The target is a DUF1810 family protein from Bacteroides, and the sequence shown may be only one domain of it. The binder is a nanobody, and residues are numbered sequentially along each chain.

Target: MKNYKQEVERFRKAQEKDWETVREELVDGHKYGHWIWYIFPQLKGFGYSYMSEYYGIDGREEALAYYADDYLRDHLIEATSLVLNHKDKDIREIMGSDIDALKLKSSMTLFWEVTRNPLFKEVLDSFYGGVMDMKTKGYL

Starting binder: QVQLQESGGGLVQAGGSLRLSCVASGRTSSLFPMVWFRQAPGKERKFVAAIFHGNENYAESVKGRFTISRDNAKNTVHLQMNSLKPEDTAVYYCHSEDDSLDAQYWGKGTQVTVSS

This is the structural model for those sequences.
């Protein structure tokens, strides 16, 4: 187990370089770039890739540390709100693929379970019929 | 539909340097991270270094000695390995991903042998 306050710095580094582009794409309503892992993080251990492992959240404690960081929290909230501005679109269209739509579902499940901020639940309700990622739920 | 080919391995004395290259061909515009892994005999494959949009990451055992870099014009990634140690002896693999297809790509590897 590590100092999660320090560990979440990997997310800040990525966002400091990419946030402007991410925001522009989300305002437009379509993801083009490769940024899902560090904008909408999911739990570690569910992916088979370098990116999924490197940016995987190490359980409830790291998710709480992520959300406690003002920079990361404010960006997660803003990115989530921007997705909600496109309720007229299929989430797979917004996220650019079926796979990234599933990753968003996992991320929204994680942060709803950890924070109880209704914003994340609203994404699940609006785009996923209220269905959560049960692997994420079961792991927490 | 994507192929990765490593080169630049060989035999080198401890303290020496090598520069590995990985050339990507095929549908490379969908590849995002370029990653080096290595596998010593009888051991599991381990992460070495990664480069992706604005970020470079290194395993602790190679920080300060290895540098990853990317030449987008040539679809090539390099691993500059300095101050080599016998513990760096391994087959070095180039790896990349296309997350929209849930696809992973691996090269065939290049042998690096560091003699004492």
């Amino acid at each position: 187990m590590k100092n999660y306050k320090q560990e979440v710095e990997r997310f800040r580094k990525a966002q400091e370089k990419d946030w402007e582009t991410v925001r522009e794409e989300l305002v437009d309503g379509h993801k083009y770039g490769h940024w899902i892992w560090y904008i909408f993080p999911q739990l570690k251990g569910f992916g088979y890739s370098y990116m999924s492992e490197y940016y995987g959240i190490d359980g409830r404690e790291e998710a709480l540390a992520y959300y406690a960081d003002d920079y990361l929290r404010d960006h997660l909230i803003e990115a989530t709100s921007l997705v909600l501005n496109h309720k007229d679109k299929d989430i797979r269209e917004i996220m650019g693929s079926d796979i990234d739509a599933l990753k968003l579902k996992s991320s929204m499940t994680l942060f709803w379970e950890v924070t109880r901020n209704p914003l994340f639940k609203e994404v699940l309700d609006s785009f996923y019929g209220g269905v959560m990622d049960m692997k994420t739920k079961g792991y927490l | 539909q994507v192929q990765l080919q490593e080169s630049g391995g060989g035999l080198v004395q401890a303290g020496g340097s090598l520069r590995l290259s990985c050339v990507a061909s095929g549908r490379t515009s969908s590849l995002f991270p370029m990653v080096w892994f290595r596998q010593a005999p009888g051991k599991e494959r381990k992460f070495v270094a990664a480069i992706f949009h604005g970020n470079e990451n290194y395993a602790e055992s190679v920080k300060g000695r290895f540098t990853i870099s990317r030449d987008n014009a040539k679809n090539t990634v390099h691993l500059q390995m300095n101050s080599l140690k016998p513990e760096d002896t391994a087959v070095y693999y180039c790896h990349s991903e296309d997350d929209s297809l849930d696809a992973q790509y691996w090269g065939k590897g290049t042998q690096v042998t560091v003699s004492s």

Everything said here about structure or binding is a computed prediction; none of it was measured in an experiment.

## Round 1: N57M with D99P

Two binder loops were changed at once. In CDR2, N57 hydrogen-bonded to target Y50 and Y54 and lay against Y54. In CDR3, D99 hydrogen-bonded to target H34 and rested on W37, although it also sat near D100, another negative charge.

With N57M and D99P tried together, binding to the target dropped, per the model, and the working design stayed as it was. The new side chains could not be placed with confidence. A likely reason is lost polarity, since neither methionine nor proline has a side chain that can replace the original hydrogen bonds. The two effects cannot be separated.

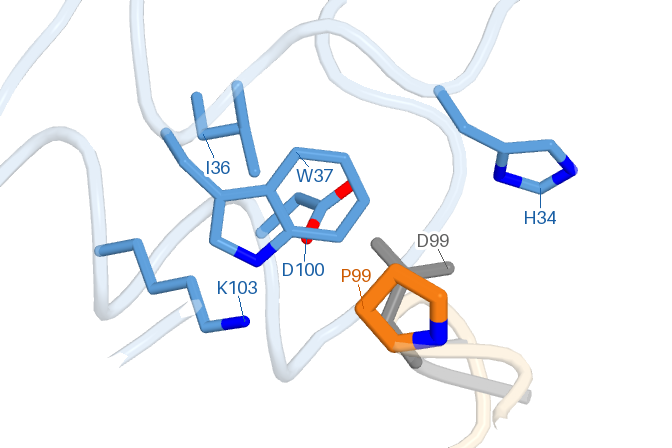
Close-up of D99P, with the old side chain gray, the new one orange and target residues H34, I36, W37, D100 and K103 blue. Here and below, any dashes link polar atoms that lie close in one sampled model; the description keeps to bonds found in a majority of the models.

## Round 2: D99E

This mutation revisited D99 alone, with its hydrogen bond to target H34, its contact with W37 and its uneasy closeness to D100. Glutamate keeps the negative charge on a longer side chain.

Versus the working design, the D99E variant was probably an equally good binder, and it was not carried forward. E99 kept the H34 hydrogen bond and the W37 contact, and added a salt bridge with target K31. It also pressed against D100, so the gain in attraction may have been offset by repulsion between like charges.

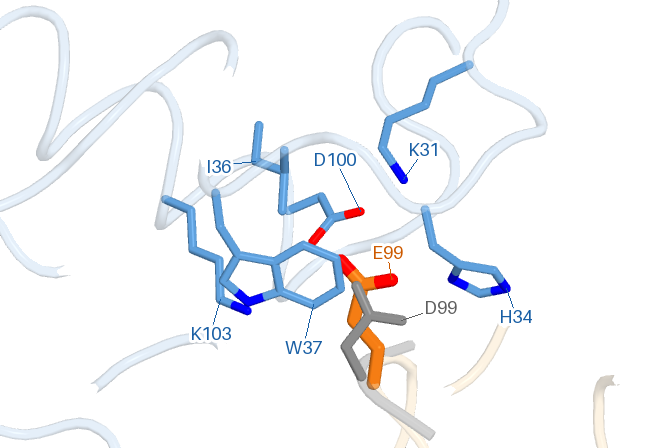
Close-up of D99E beside target residues K31, H34, I36, W37, D100 and K103.

## Round 3: F32W with D102Y

F32, in CDR1, rested on target H34, W37 and M51. D102, in CDR3, lay against target I99. Both positions received a larger aromatic side chain.

Introduced into this binder, F32W and D102Y together were a predicted setback for binding, so neither was kept. The model gave no trustworthy placement for either new residue. Added bulk may have been hard to fit, but nothing shows which mutation was responsible.

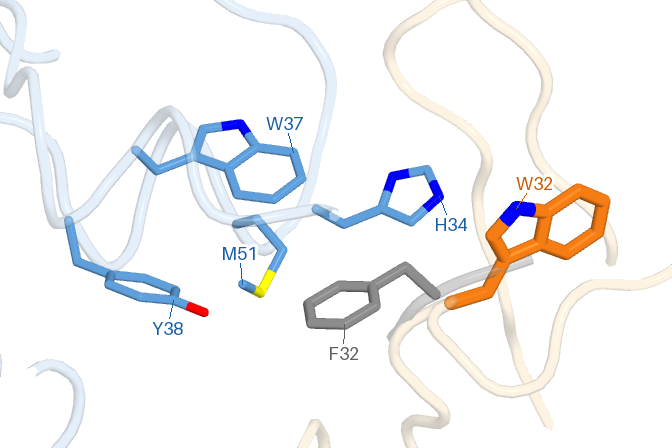
Close-up of F32W beside target residues H34, W37, Y38 and M51.

## Round 4: P33V

P33 sits in CDR1, next to F32, and touched only target M51. Valine is also nonpolar, but has a branched, open side chain in place of proline's ring.

With P33V in place, binding to the target rose, per the model, and the mutation joined the working design. V33 kept its contact with M51 and also reached target Y50. The wider nonpolar contact is a plausible source of the gain.

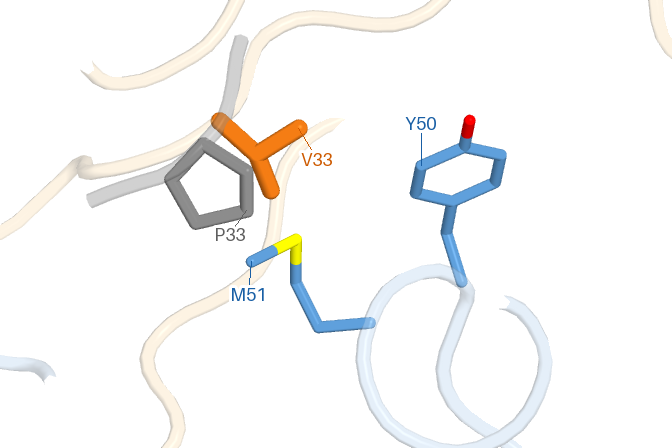
Close-up of P33V beside target residues Y50 and M51.

## Round 5: S100R with Q104L

Both mutations fell in CDR3. S100 only grazed target I99, along with S97. Q104 lay against target Y48, and its side chain hydrogen-bonded to that residue's backbone.

Versus the working design, the variant carrying S100R and Q104L was probably the stronger binder, and both were carried forward. R100 rested on target H34 and its side chain hydrogen-bonded to the backbone of Y32, despite sitting near the like charge of K31. L104 gave up the Y48 hydrogen bond but touched both Y48 and S49. Elsewhere, the backbone of binder E56 gained a hydrogen bond to target K13. Arginine's greater reach probably helped, though the pair was never split.

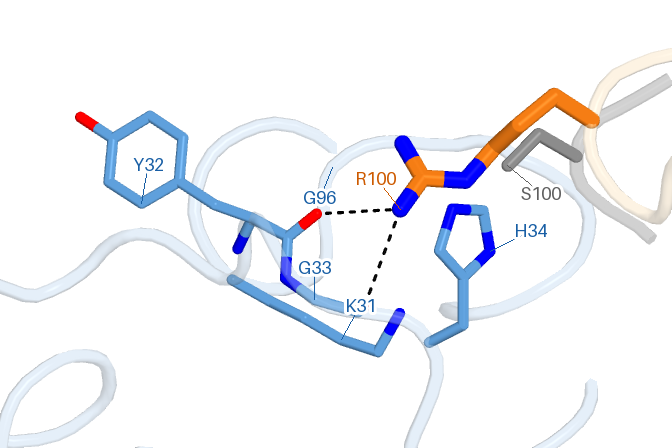
Close-up of S100R beside target residues K31, Y32, G33, H34 and G96.

## Round 6: S30D with N55L

S30, in CDR1, had no lasting contact with the target. N55, in CDR2, brushed past target K13, A14 and K17 on a helix without settling on any of them.

Introduced into this binder, S30D and N55L together were a large predicted improvement for binding, and both entered the working design. L55 now lay firmly against A14 and K17, while D30 merely skimmed H34. Nearby, binder F52 took up contacts with target Y50 and Y54 and let go of Y38, H53 reached K17, and the E56 backbone hydrogen bond disappeared. Leucine's nonpolar side chain suits A14 and the carbon chain of K17, which may explain much of the gain, but D30's share is unknown.

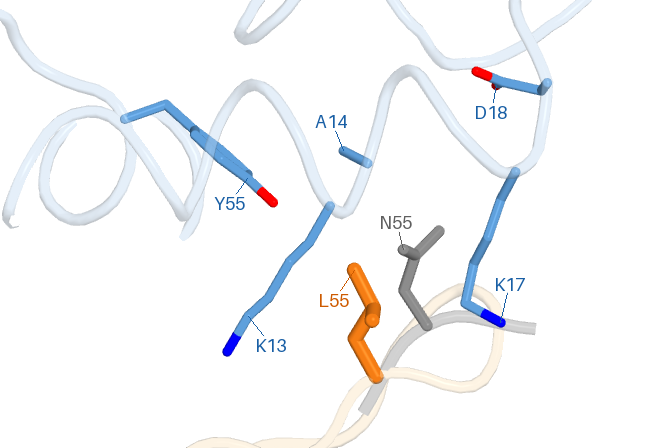
Close-up of N55L beside target residues K13, A14, K17, D18 and Y55.

## Round 7: E97L

E97, in CDR3, touched target S49 and Y50, and its side chain hydrogen-bonded to the backbone of Y50 and M51. Leucine is of similar size but has no charge or polar group.

With E97L tried alone, binding to the target dropped sharply, per the model, and E97 was retained. L97 still met S49 but lost the rest, and binder F52 no longer touched target Y54. The likely reason is that leucine's side chain cannot form the hydrogen bonds that glutamate made.

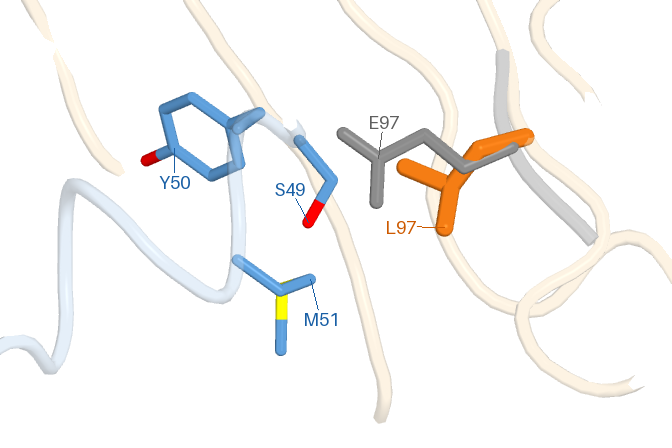
Close-up of E97L beside target residues S49, Y50 and M51.

## Round 8: A50E with L55F

Both changes were in CDR2. A50 sat directly against target Y50, and L55 covered target A14 and K17.

Versus the working design, the variant with A50E and L55F was probably a much weaker binder, and it was dropped. Neither new side chain had a dependable modelled position. Glutamate is far bulkier than alanine and may not fit against Y50, but the larger ring at position 55 could also have contributed.

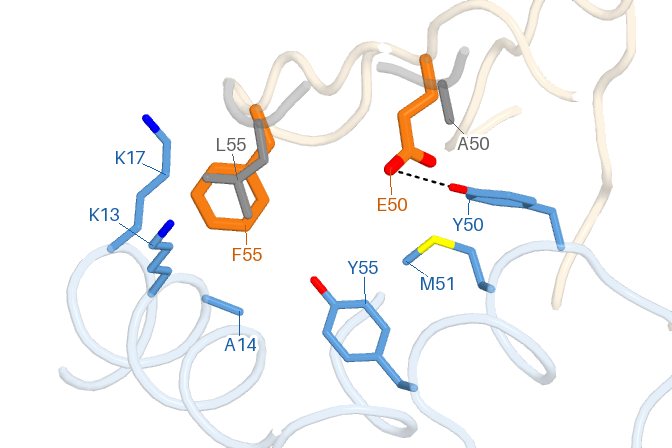
Close-up of L55F and A50E beside target residues K13, A14, K17, Y50, M51 and Y55.

## Round 9: A50L with E97M

A50, against target Y50, was changed again, this time to a nonpolar residue. Alongside it, E97 gave up its side-chain hydrogen bonds to the backbone of target Y50 and M51 for methionine.

Introduced into this binder, A50L and E97M together were a large predicted setback for binding, and the working design was unchanged. The model left both residues without a clear position. Methionine, like leucine in round 7, cannot replace glutamate's hydrogen bonds, which might account for the loss by itself. This pair therefore says little about A50L.

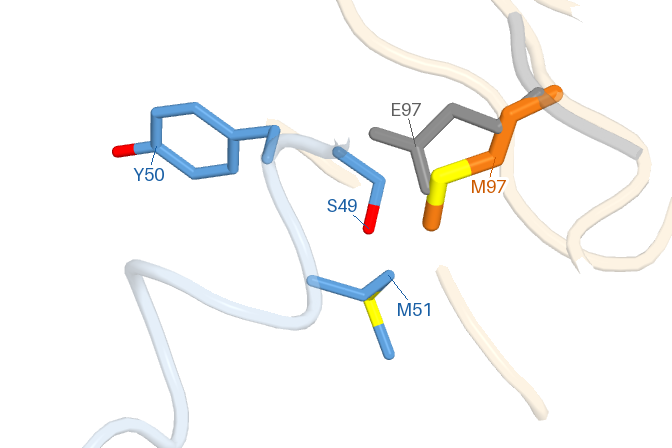
Close-up of E97M beside target residues S49, Y50 and M51.

## Round 10: F52L with D99R

F52, in CDR2, was surrounded by target Y50, M51, Y54 and Y55. D99, in CDR3, hydrogen-bonded to target H34 and touched H34 and W37, with D100 close by. Arginine reverses the charge at position 99.

With F52L and D99R combined, binding to the target dropped steeply, per the model, and both were discarded. No reliable contacts could be read for the new residues. Leucine lacks the aromatic ring that phenylalanine set among the tyrosines, which may have mattered, but the blame cannot be divided between the two.

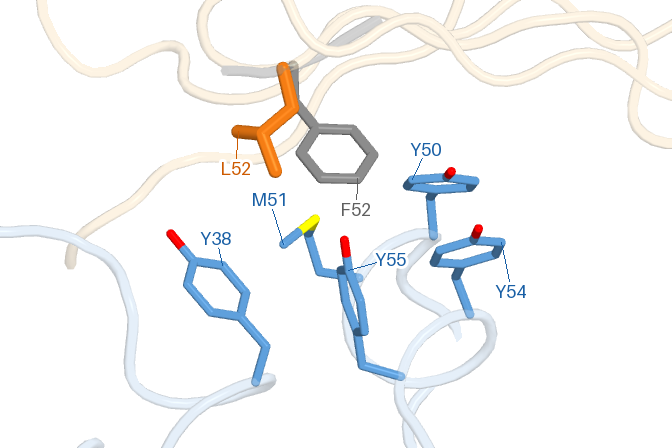
Close-up of F52L beside target residues Y38, Y50, M51, Y54 and Y55.

## Round 11: R100T with D102T

In CDR3, R100 lay against target H34 and D102 against target I99. Both became threonine, a small polar residue.

Versus the working design, the variant with R100T and D102T was probably a much weaker binder, so R100 and D102 remained. T100 only skimmed I99, and T102 had no lasting contact. Binder L101 gained W37 and S49, but F52 lost Y54, H53 lost K17 and D99 lost W37. Threonine's shorter reach at position 100 is a reasonable explanation for part of the loss.

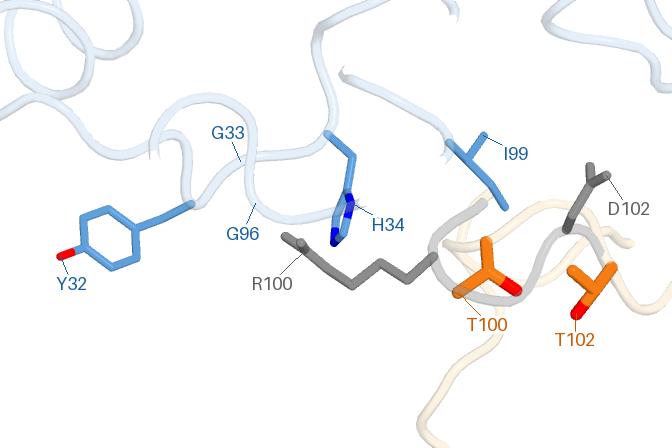
Close-up of R100T and D102T beside target residues Y32, G33, H34, G96 and I99.

## Round 12: R100T with L104T

R100T returned with a different partner. R100 still rested on target H34, and L104, also in CDR3, sat against target S49.

Introduced into this binder, R100T and L104T together were a predicted setback for binding, and neither was adopted. T100 lightly touched H34 and I99, and T104 did no more than brush S49. Binder F52 again lost Y54, and H53 lost K17. Smaller side chains at both positions probably left thinner contact, though neither was tested alone.

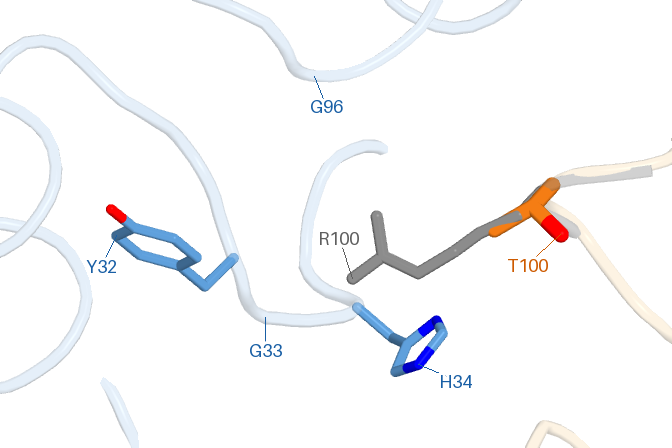
Close-up of R100T beside target residues Y32, G33, H34 and G96.

## Round 13: G54Y

G54, in CDR2, made only slight contact with target K17. Tyrosine put a large aromatic side chain there.

With G54Y in place, binding to the target held steady, per the model, and the working design kept its glycine. The new tyrosine lay against K17, but neighboring H53 lost its own contact with that lysine. One contact appears to have been traded for another.

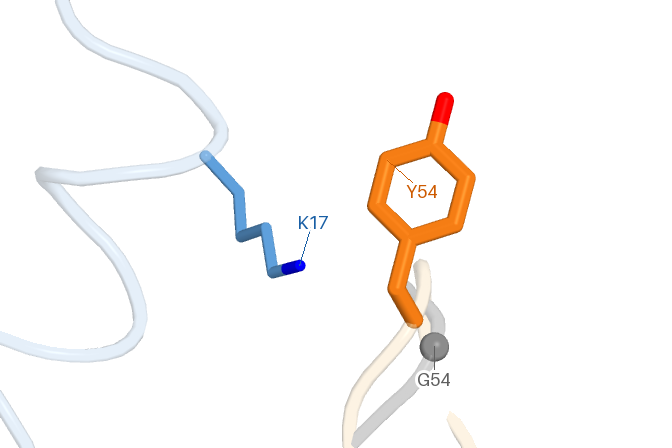
Close-up of G54Y beside target residue K17.

## Round 14: F32S

F32, in CDR1, covered target H34, W37 and M51. Serine removes the ring and leaves a small polar group.

Versus the working design, the F32S variant was probably an equally good binder, and F32 stayed. S32 touched only H34. Binder F52 moved toward H34 and Y38, giving up Y50, Y54 and Y55. The new F52 contacts may compensate in part, but the contacts do not fully explain why so little was lost.

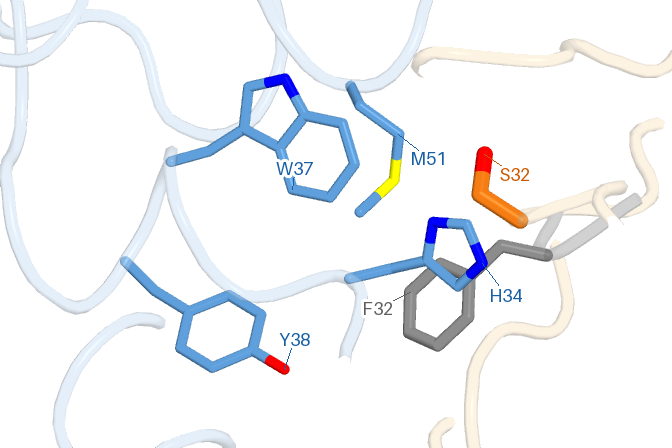
Close-up of F32S beside target residues H34, W37, Y38 and M51.

## Round 15: A50L

This round tested A50L by itself, at the CDR2 position where alanine met target Y50.

Introduced into this binder, A50L was a large predicted setback for binding, and alanine was kept. The model could not settle on a position for L50. Leucine is nonpolar like alanine, so its size is the likelier problem.

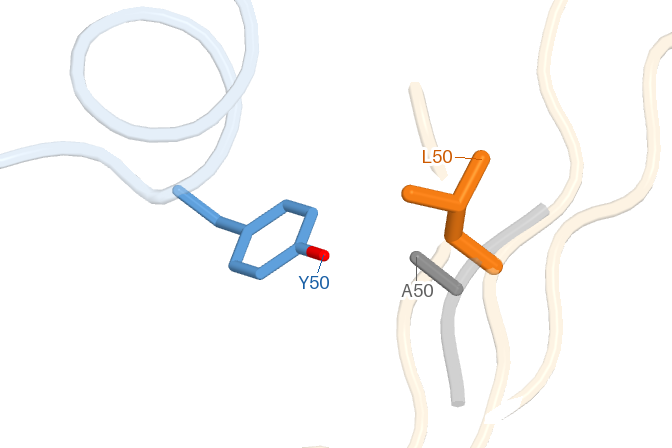
Close-up of A50L beside target residue Y50.

## Round 16: L55D

L55, in CDR2, lay against target A14 and K17. Aspartate offered a negative charge to a patch containing two lysines.

With L55D tried alone, binding to the target dropped, per the model, and L55 remained. D55 formed salt bridges with K13 and K17 but lost A14. Elsewhere, binder N57 lost its hydrogen bond to target Y54, and E97 exchanged its contact with Y50 for one with M51. The new charge pairing apparently did not repay the lost nonpolar contact.

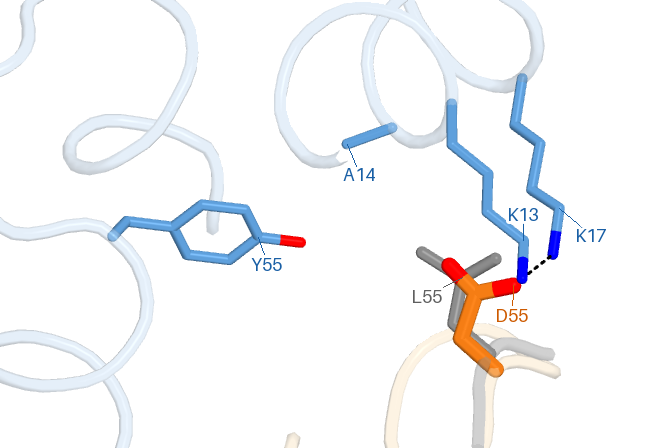
Close-up of L55D beside target residues K13, A14, K17 and Y55.

## The final design

The best design overall was the one reached in round 6, carrying S30D, P33V, N55L, S100R and Q104L. It was predicted to bind far better than the starting binder.

Final binder: QVQLQESGGGLVQAGGSLRLSCVASGRTSDLFVMVWFRQAPGKERKFVAAIFHGLENYAESVKGRFTISRDNAKNTVHLQMNSLKPEDTAVYYCHSEDDRLDALYWGKGTQVTVSS

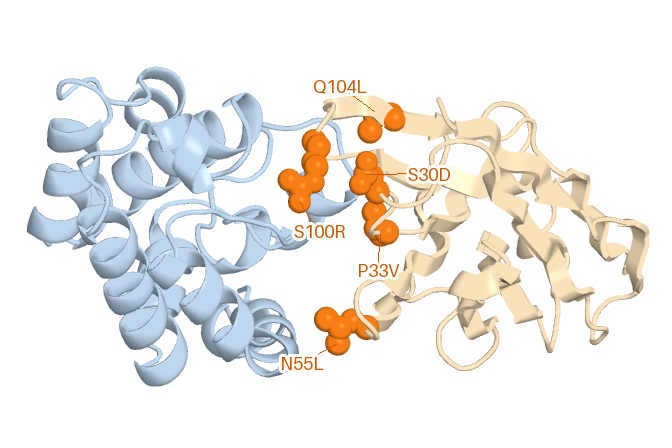
The whole final complex, with the target pale blue, the binder pale orange and the side chains that differ from the start shown as orange spheres.

## What this target wants from a binder

The predictions favor a binder that surrounds target Y50 and M51 with snug, mostly nonpolar contacts. Position 33 suits valine. Position 50 should stay small: leucine alone was costly there. F52 sits among the target's tyrosines and is worth keeping, though its only replacement was tested alongside another change.

E97 is the clearest polar requirement, because its side chain hydrogen-bonds to the target's backbone and leucine could not stand in for it. At position 99, an acid that can hydrogen-bond to target H34 works, and aspartate and glutamate looked equivalent. Proline and arginine appeared only in losing pairs. N57's hydrogen bonds to Y50 and Y54 also seem worth preserving, on similarly shared evidence.

Position 55 favors leucine against target A14 and K17. Aspartate was worse despite the nearby lysines, so charge alone is a poor guide there. Arginine at 100 and leucine at 104 are favored as a pair, with their separate shares unknown. Positions 32 and 54 look more forgiving, since serine and tyrosine respectively changed little. The main things to avoid are bulk at position 50 and the loss of E97's hydrogen bonds.